The target was a PaaI family thioesterase from Alphaproteobacteria.

Target sequence: MSVPPDRADRERPAPVPAPPPQGFVQLTGRGGYTTHNGPWYEKHDETGRLIRGFRVLPHHLNALGIIHGGLLSAFLDTTMGSAVWLATRRRAVTLRLQLDYLNNTRLNDWVEGVAECSGFDAEVAYVTARLYCRRHTLATGQGVFALLSPRRKD

Starting minibinder sequence: MVEIKKVYDKEKGQEVDRVETPYAILSVYVKGDNAVLEIRSKFGLVSQFVKPKKHYDLALKSAQFLAGNE

A model of the two together, with the target as the first chain:
């Protein structure tokens, strides 16, 4: 929809993103993928639930100027993995991730994600997630995670 | 908050557990050896996520989580 001006700008001004909403702390020390595709944030709500968030910035957009679906999948995968850890205290790896993309979002929007481990057994955890901006659901996610240790008694 | 209710779905030929949200109709039902969570968006897109039938209760929890909008 909108096209940035290209004629007078010898360099694109560095955007000064709006700060995250109160209570959000930037994720750091989470490896190169999160650093490269961030900044991402987190907080816990009044019930103790994890909420992840990020501000839509130019490097999050695809060539059409809309948010990249792959960014959303990585954001939700990380959020789901944390929900598994919180529910099971076990490390886990993604086996299946299914997302439905329901609405787009715009530059500078604040996007939040929540996830819940709906259940697990000794080997597998099931997770549901939702991505939203204010009151609009942007995406839903379903995940299956393989649980690591304590299957190894070495 | 709208509760999940059993309704008869003529196209599926069975009762399903269903809840409607502002963005989608969520249905949970059995198909063969699977528990299915179906999301029917208001834009007409239909998607399904499948679990083993023994995990029907987990599909219900997923639907409830998605229905618990702010």

All structures and outcomes were computed rather than measured, with each edit judged by how the predicted interface scored before and after it.

## Candidate 1: F43N

The loop edit F43N was predicted to bind better than the starting design. Binder Phe43 had only grazed target Leu102 and Asn103, and Asn43 lay just as lightly against target Tyr101 and Leu102. Elsewhere, binder Tyr23 gained packing against target Arg130. A small polar residue may suit this peripheral site better than a largely unused aromatic ring. This candidate became the working design.

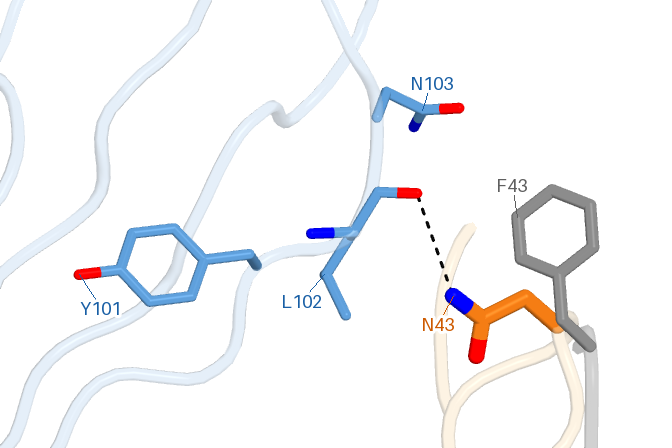
F43N near target Tyr101, Leu102 and Asn103, with the old side chain in gray, the new one in orange and target residues in blue. Each close-up shows one of several predicted models, with close polar atoms joined by dashes; a bond that most other predictions lack is treated as absent in the text.

## Candidate 2: Y23L

Y23L, in another loop, was far inferior to the working design by the score. Binder Tyr23 had rested on target Leu102, Arg130, Thr137 and Thr140, whereas the leucine variant could not be placed with confidence. The large ring probably anchored this edge of the interface at this stage. Tyr23 was retained.

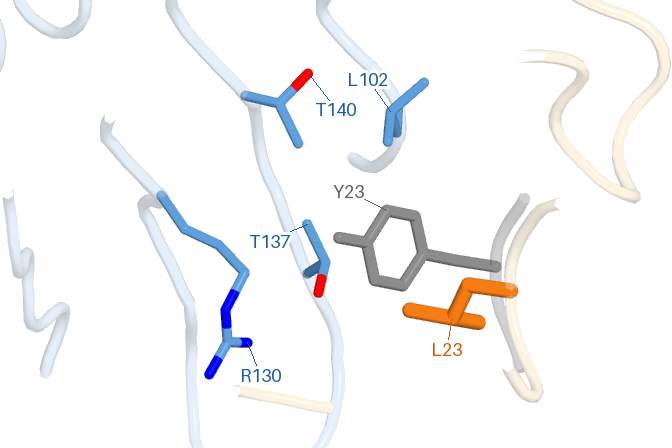
Y23L with target Leu102, Arg130, Thr137 and Thr140.

## Candidate 3: L58F

In the binder's helix, L58F was expected to help. Leu58 had packed against target Ser118, Gly119 and Tyr126, and Phe58 kept these partners while also reaching target Phe120. Binder Ser62 gained a hydrogen bond to target Ser118. The broader ring plausibly covered more of the sheet where glycine leaves it open. The edit was carried forward.

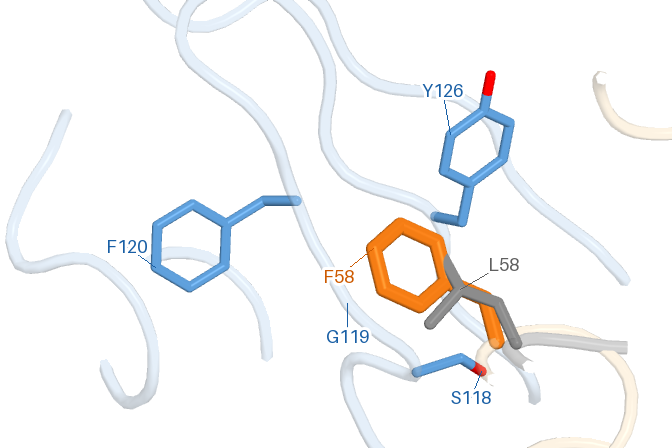
L58F beside target Ser118, Gly119, Phe120 and Tyr126.

## Candidate 4: Y23Q, N43T, S62A

Combining the loop edits Y23Q and N43T with the helix edit S62A gave much worse predicted binding. Gln23 lost the tyrosine's packing on target Arg130, Thr137 and Thr140, and Thr43 had no stable partner on the target. Ala62 still touched target Thr128 but lacked the hydroxyl that had bonded to it and to Ser118. The losses at binder positions 23 and 62 were both plausible causes and could not be separated here. None of the edits was kept.

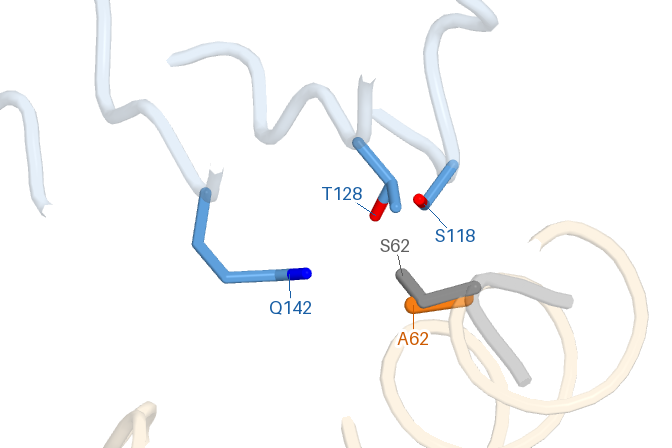
S62A with target Ser118, Thr128 and Gln142.

## Candidate 5: S41Y

With S41Y in strand 4, the binder was superior by the score. Ser41 had scarcely reached target Leu102. Tyr41 packed against target Asp100 and Leu102 and hydrogen-bonded to Asp100 and Thr140, while binder Ser62 exchanged its bond to target Ser118 for one to Gln142. Tyrosine appeared to span a gap too wide for serine, offering a ring to the leucine and a hydroxyl to its polar neighbours. It joined the working design.

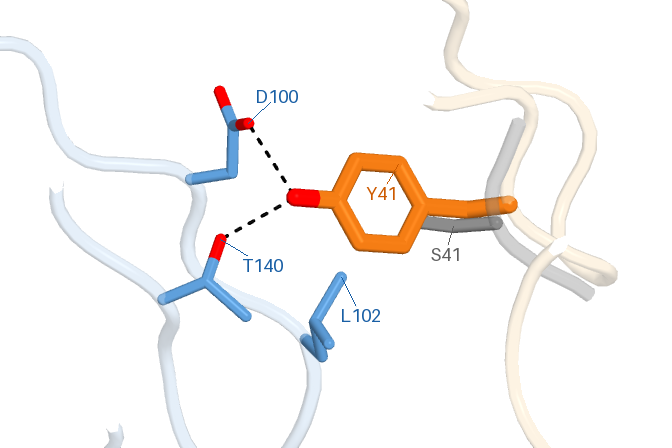
S41Y among target Asp100, Leu102 and Thr140.

## Candidate 6: E70N

E70N, at the binder's C terminus, left the score essentially unchanged. Glu70 had only brushed target Arg130 and Thr137 in the working design, and Asn70 made similarly faint contact with target Arg49 and Glu116. Trading one marginal arrangement for another seemed to matter little, and Glu70 stayed.

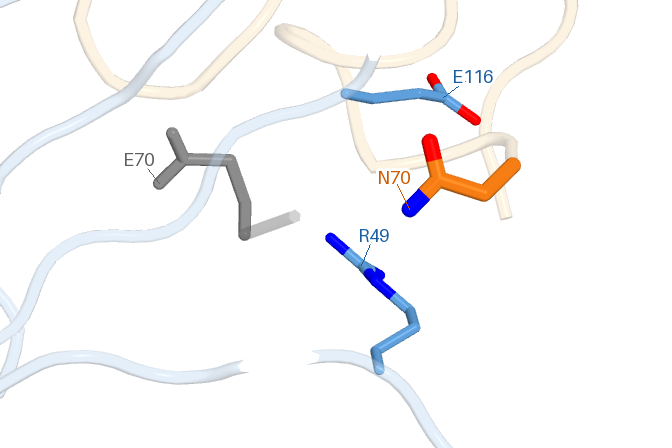
E70N near target Arg49 and Glu116, with the old binder laid onto the new pose.

## Candidate 7: F65Y

The helix edit F65Y was expected to hurt. Phe65 had lain across target Val114, Ala115, Glu116, Thr128 and Ala129. Tyr65 gained a hydrogen bond to the backbone of Ala115 but no longer packed on Ala129. The added hydroxyl may have displaced a well-seated ring, or cost more to strip of water than the new bond repaid. The working design kept Phe65.

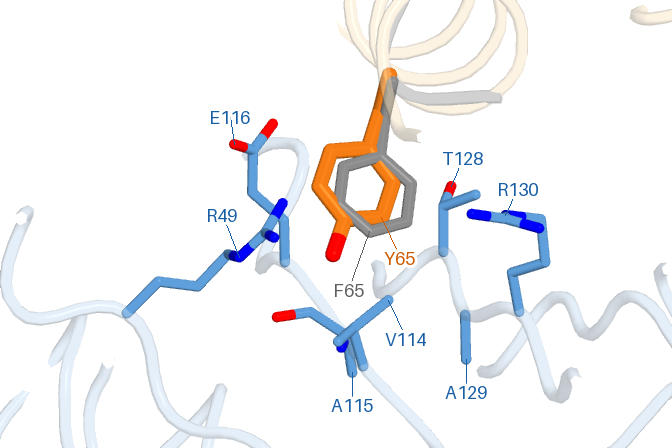
F65Y with target Arg49, Val114, Ala115, Glu116, Thr128, Ala129 and Arg130.

## Candidate 8: Y23L, K51M, G68D

Together, Y23L in a loop, K51M in strand 5 and G68D in the helix were predicted to improve binding. Leu23 kept contact with target Thr137 but lost Thr140, Met51 packed on target Tyr126 as lysine had, and position 68 remained without a lasting target contact. Binder Phe49 gained packing on target Tyr126, as did binder His55 on target Asp121, and the bond from binder Ser62 to target Gln142 returned to Ser118.

No single edit could be credited. Y23L had been very unfavorable alone and was perhaps tolerated now because binder Tyr41 engaged target Leu102 and Thr140, both earlier partners of Tyr23. All three edits were carried forward.

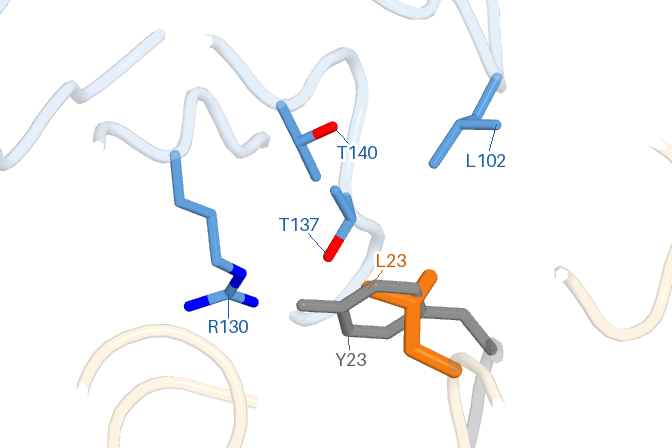
Y23L beside target Leu102, Arg130, Thr137 and Thr140.

## Candidate 9: K54I

Predicted binding was about the same after the loop edit K54I. Lys54 had made only glancing contact with target Asp121, and Ile54 made no persistent contact at all, which suggested that the opposite charges had contributed little. The edit was not adopted.

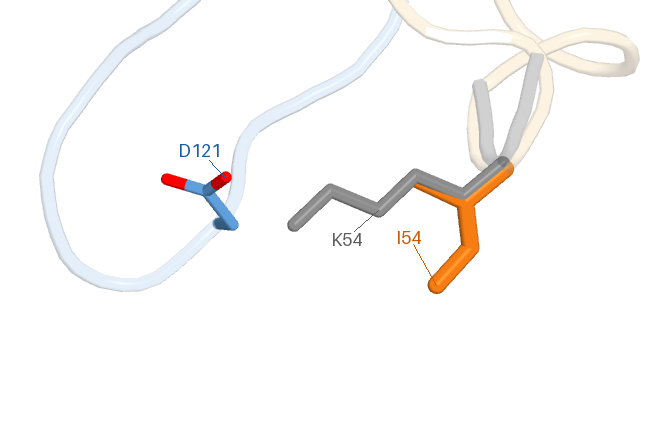
K54I near target Asp121.

## Candidate 10: Q48N

Q48N, in strand 5, scored about level with the working design. Both residues hydrogen-bonded to target Gln98 through the backbone, which probably explained why a shorter side chain made little difference. Gln48 was retained.

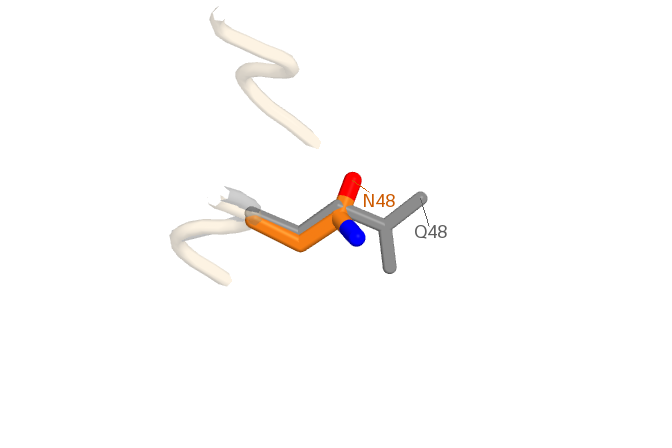
Q48N, with no target residue close enough to be drawn.

## Candidate 11: L26K, K61R, S62E

The candidate bearing L26K in strand 3 and K61R and S62E in the helix was inferior by the score. Position 26 had no steady partner on the target in either form. Arg61 added a hydrogen bond to the backbone of target Ser118, while Glu62 kept the bond to Ser118 but lost that to target Thr128. Despite new packing elsewhere, binder Phe65 lost target Ala129 and binder Leu66 lost Thr128. The longer, charged glutamate may have unsettled the helix, although an effect of Lys26 on the fold was also possible. The set was discarded.

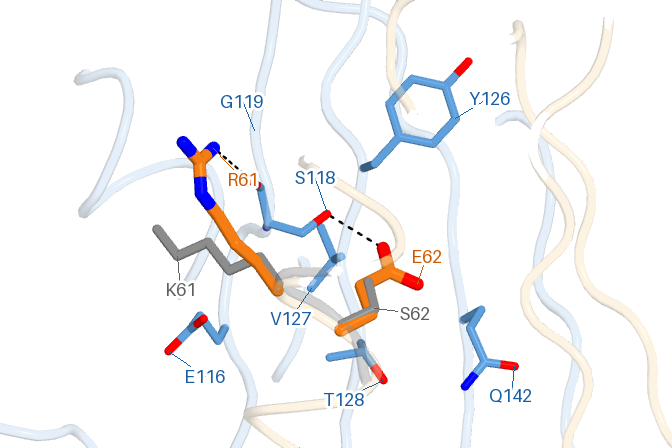
S62E and K61R with target residues including Glu116, Ser118, Thr128 and Gln142.

## Candidate 12: K61T

The helix edit K61T was expected neither to help nor to hurt. Thr61 packed against target Ser118 as Lys61 had, so this contact apparently needed neither length nor positive charge. The working design was unchanged.

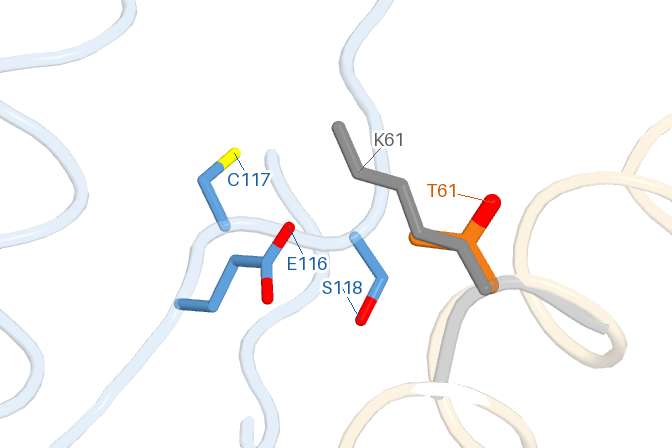
K61T beside target Glu116, Cys117 and Ser118.

## Candidate 13: P52I, S62D, F65I

With P52I in strand 5 and S62D and F65I in the helix, the design was predicted to bind worse. Position 52 stayed at the fringe of target Tyr126, and Asp62 preserved the hydrogen bonds to target Ser118 and Thr128. Ile65 touched target Glu116, Ser118 and Thr128 but gave up Val114, Ala115 and Ala129. Along the helix, binder Phe58 also lost Ser118 and binder Leu66 lost Thr128. Removal of the flat ring was a likely contributor, though it was not isolated from the new charge at position 62. The edits were dropped.

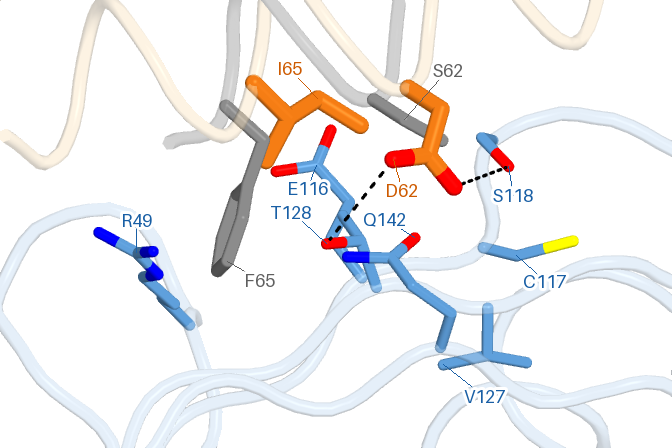
F65I and S62D with target residues including Glu116, Ser118, Thr128 and Gln142.

## Candidate 14: R18K, M51Q, K61R

R18K in strand 2, M51Q in strand 5 and K61R in the helix were jointly neutral by the score. Position 18 had no settled target contact, and Gln51 took over the methionine's packing on target Tyr126. Arg61 remained on target Ser118 and added a salt bridge to target Glu116. Surface salt bridges compete with water, which may be why no net gain appeared. Nothing was carried forward.

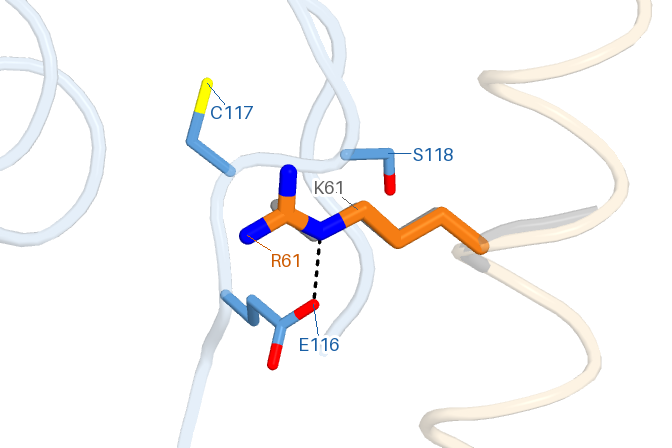
K61R with target Glu116, Cys117 and Ser118.

## Candidate 15: E70L

The terminal edit E70L made no appreciable difference to predicted binding. Unlike the loosely placed glutamate, Leu70 packed on target Thr137 and Thr140. Binder Phe49 gained target Gly143, but binder Leu23 lost Thr137, so one leucine may simply have substituted for the other. Glu70 was kept.

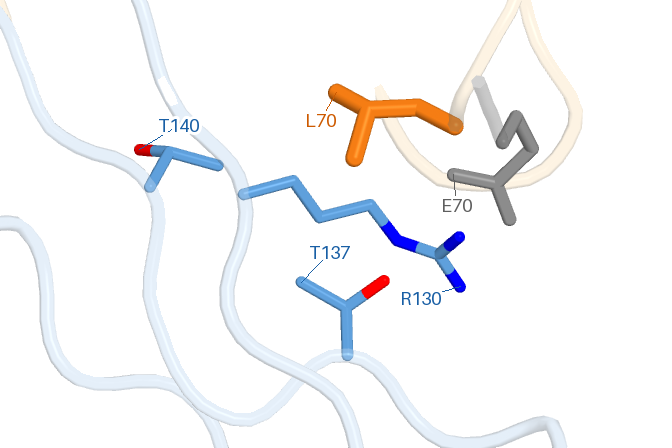
E70L near target Arg130, Thr137 and Thr140.

## Candidate 16: I25T, S62A, N69Q

The score held roughly steady when I25T in strand 3 was combined with S62A and N69Q in the helix. Neither residue at position 25 engaged the target consistently. Ala62 lost the hydrogen bonds to target Ser118 and Thr128 but still packed on Thr128. Gln69 lost the bond to target Arg49, kept the backbone bond to target Arg130 and added packing there. Unless the other edits compensated, the Ser62 hydroxyl was dispensable, which pointed tentatively to Y23Q as the larger problem in candidate 4. These edits were not adopted.

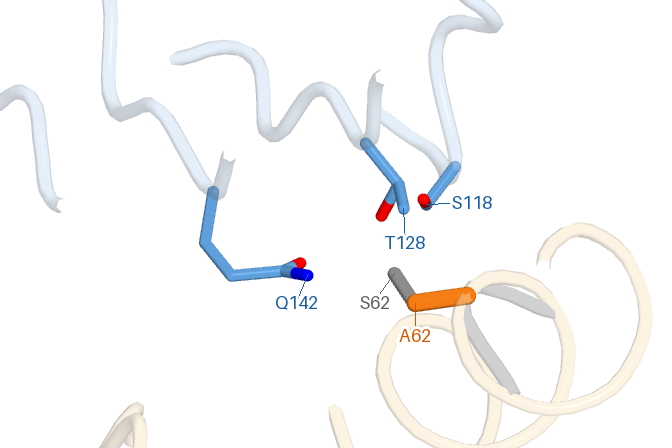
S62A beside target Ser118, Thr128 and Gln142.

## Candidate 17: F49Y, K54N, F65M

As a group, F49Y in strand 5, K54N in a loop and F65M in the helix were expected to hurt. Tyr49 kept target Gln98 and Gln142 and bonded to Asp100, but lost the phenylalanine's packing on Arg96, Tyr126 and Val144. Met65 retained only target Glu116 and Thr128, and Asn54 lost a faint contact with target Asp121. Reduced packing at either aromatic site could have accounted for the result. The working design stood.

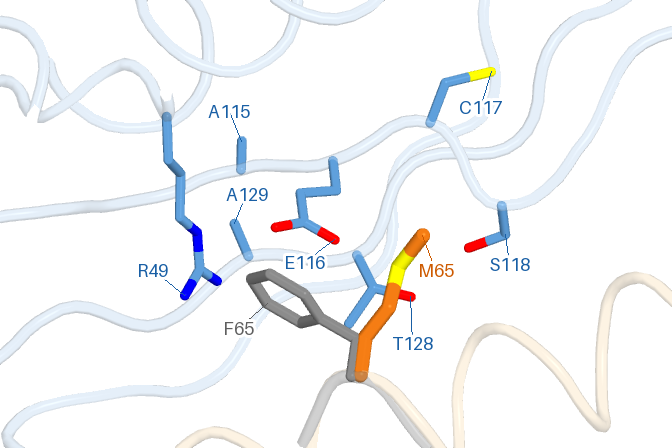
F65M with target residues including Ala115, Glu116, Thr128 and Ala129.

## Candidate 18: L45S, P52V, F65L

L45S and P52V in strand 5, with F65L in the helix, gave a design inferior by the score. Ser45 lost the leucine's packing on target Asp100, while Val52, like proline, only skimmed target Tyr126. Leu65 kept target Glu116 and Thr128 but did not reach Val114, Ala115 or Ala129. An aliphatic side chain again seemed a poor substitute for the ring, although L45S may have shared the cost. The edits were rejected.

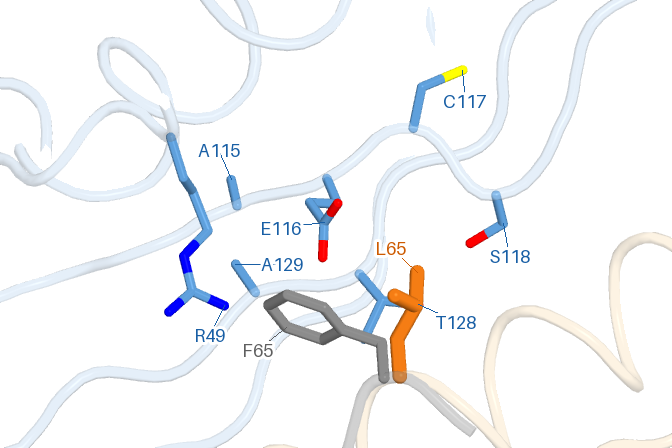
F65L with target residues including Ala115, Glu116, Thr128 and Ala129.

## The best design and the target's preferences

Candidate 8 was the best overall, carrying Y23L, S41Y, F43N, K51M, L58F and G68D. It was predicted to bind far better than the starting design, and its interface was modelled with confidence.

Final sequence: MVEIKKVYDKEKGQEVDRVETPLAILSVYVKGDNAVLEIRYKNGLVSQFVMPKKHYDFALKSAQFLADNE

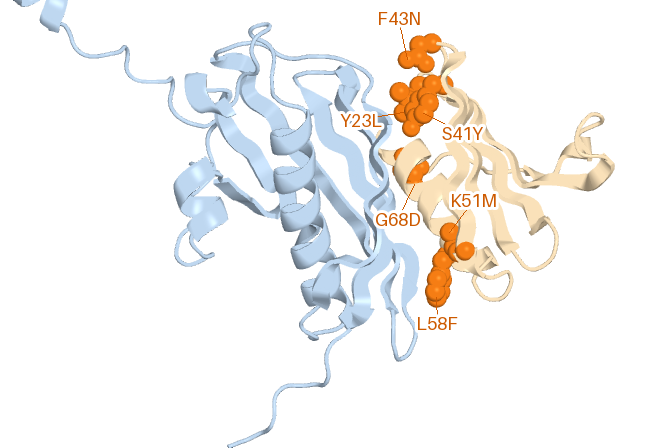
The whole final complex, with the target in pale blue, the binder in pale orange and side chains that differ from the start as orange spheres.

The predictions favored broad aromatic side chains laid across the target's strands. On the binder's helix, these were Phe58, over target Ser118 to Phe120 and Tyr126, and Phe65, over target Val114 to Glu116, Thr128 and Ala129. Between them, a small residue appeared to suit position 62, which packed with binder Leu66 against target Thr128. On the binder's strands, the predictions favored tyrosine at position 41, reaching target Asp100, Leu102 and Thr140. Binder Phe49 covered target Arg96, Gln98, Tyr126, Gln142 and Val144, flanked by backbone hydrogen bonds from binder positions 48 and 50. At the periphery, asparagine was preferred to phenylalanine at binder position 43, while positions 54, 61 and 70 tolerated change.

The predictions argued against replacing binder Phe65: tyrosine was worse alone, and isoleucine, methionine and leucine each appeared in inferior combinations. Acidic residues at position 62, tyrosine at 49 and serine at 45 were also suspect, though never tested singly. Removing the ring at position 23 was disfavored in the designs that lacked Tyr41. Overall, the predictions did not reward extra hydrogen bonds gained at the expense of aromatic packing.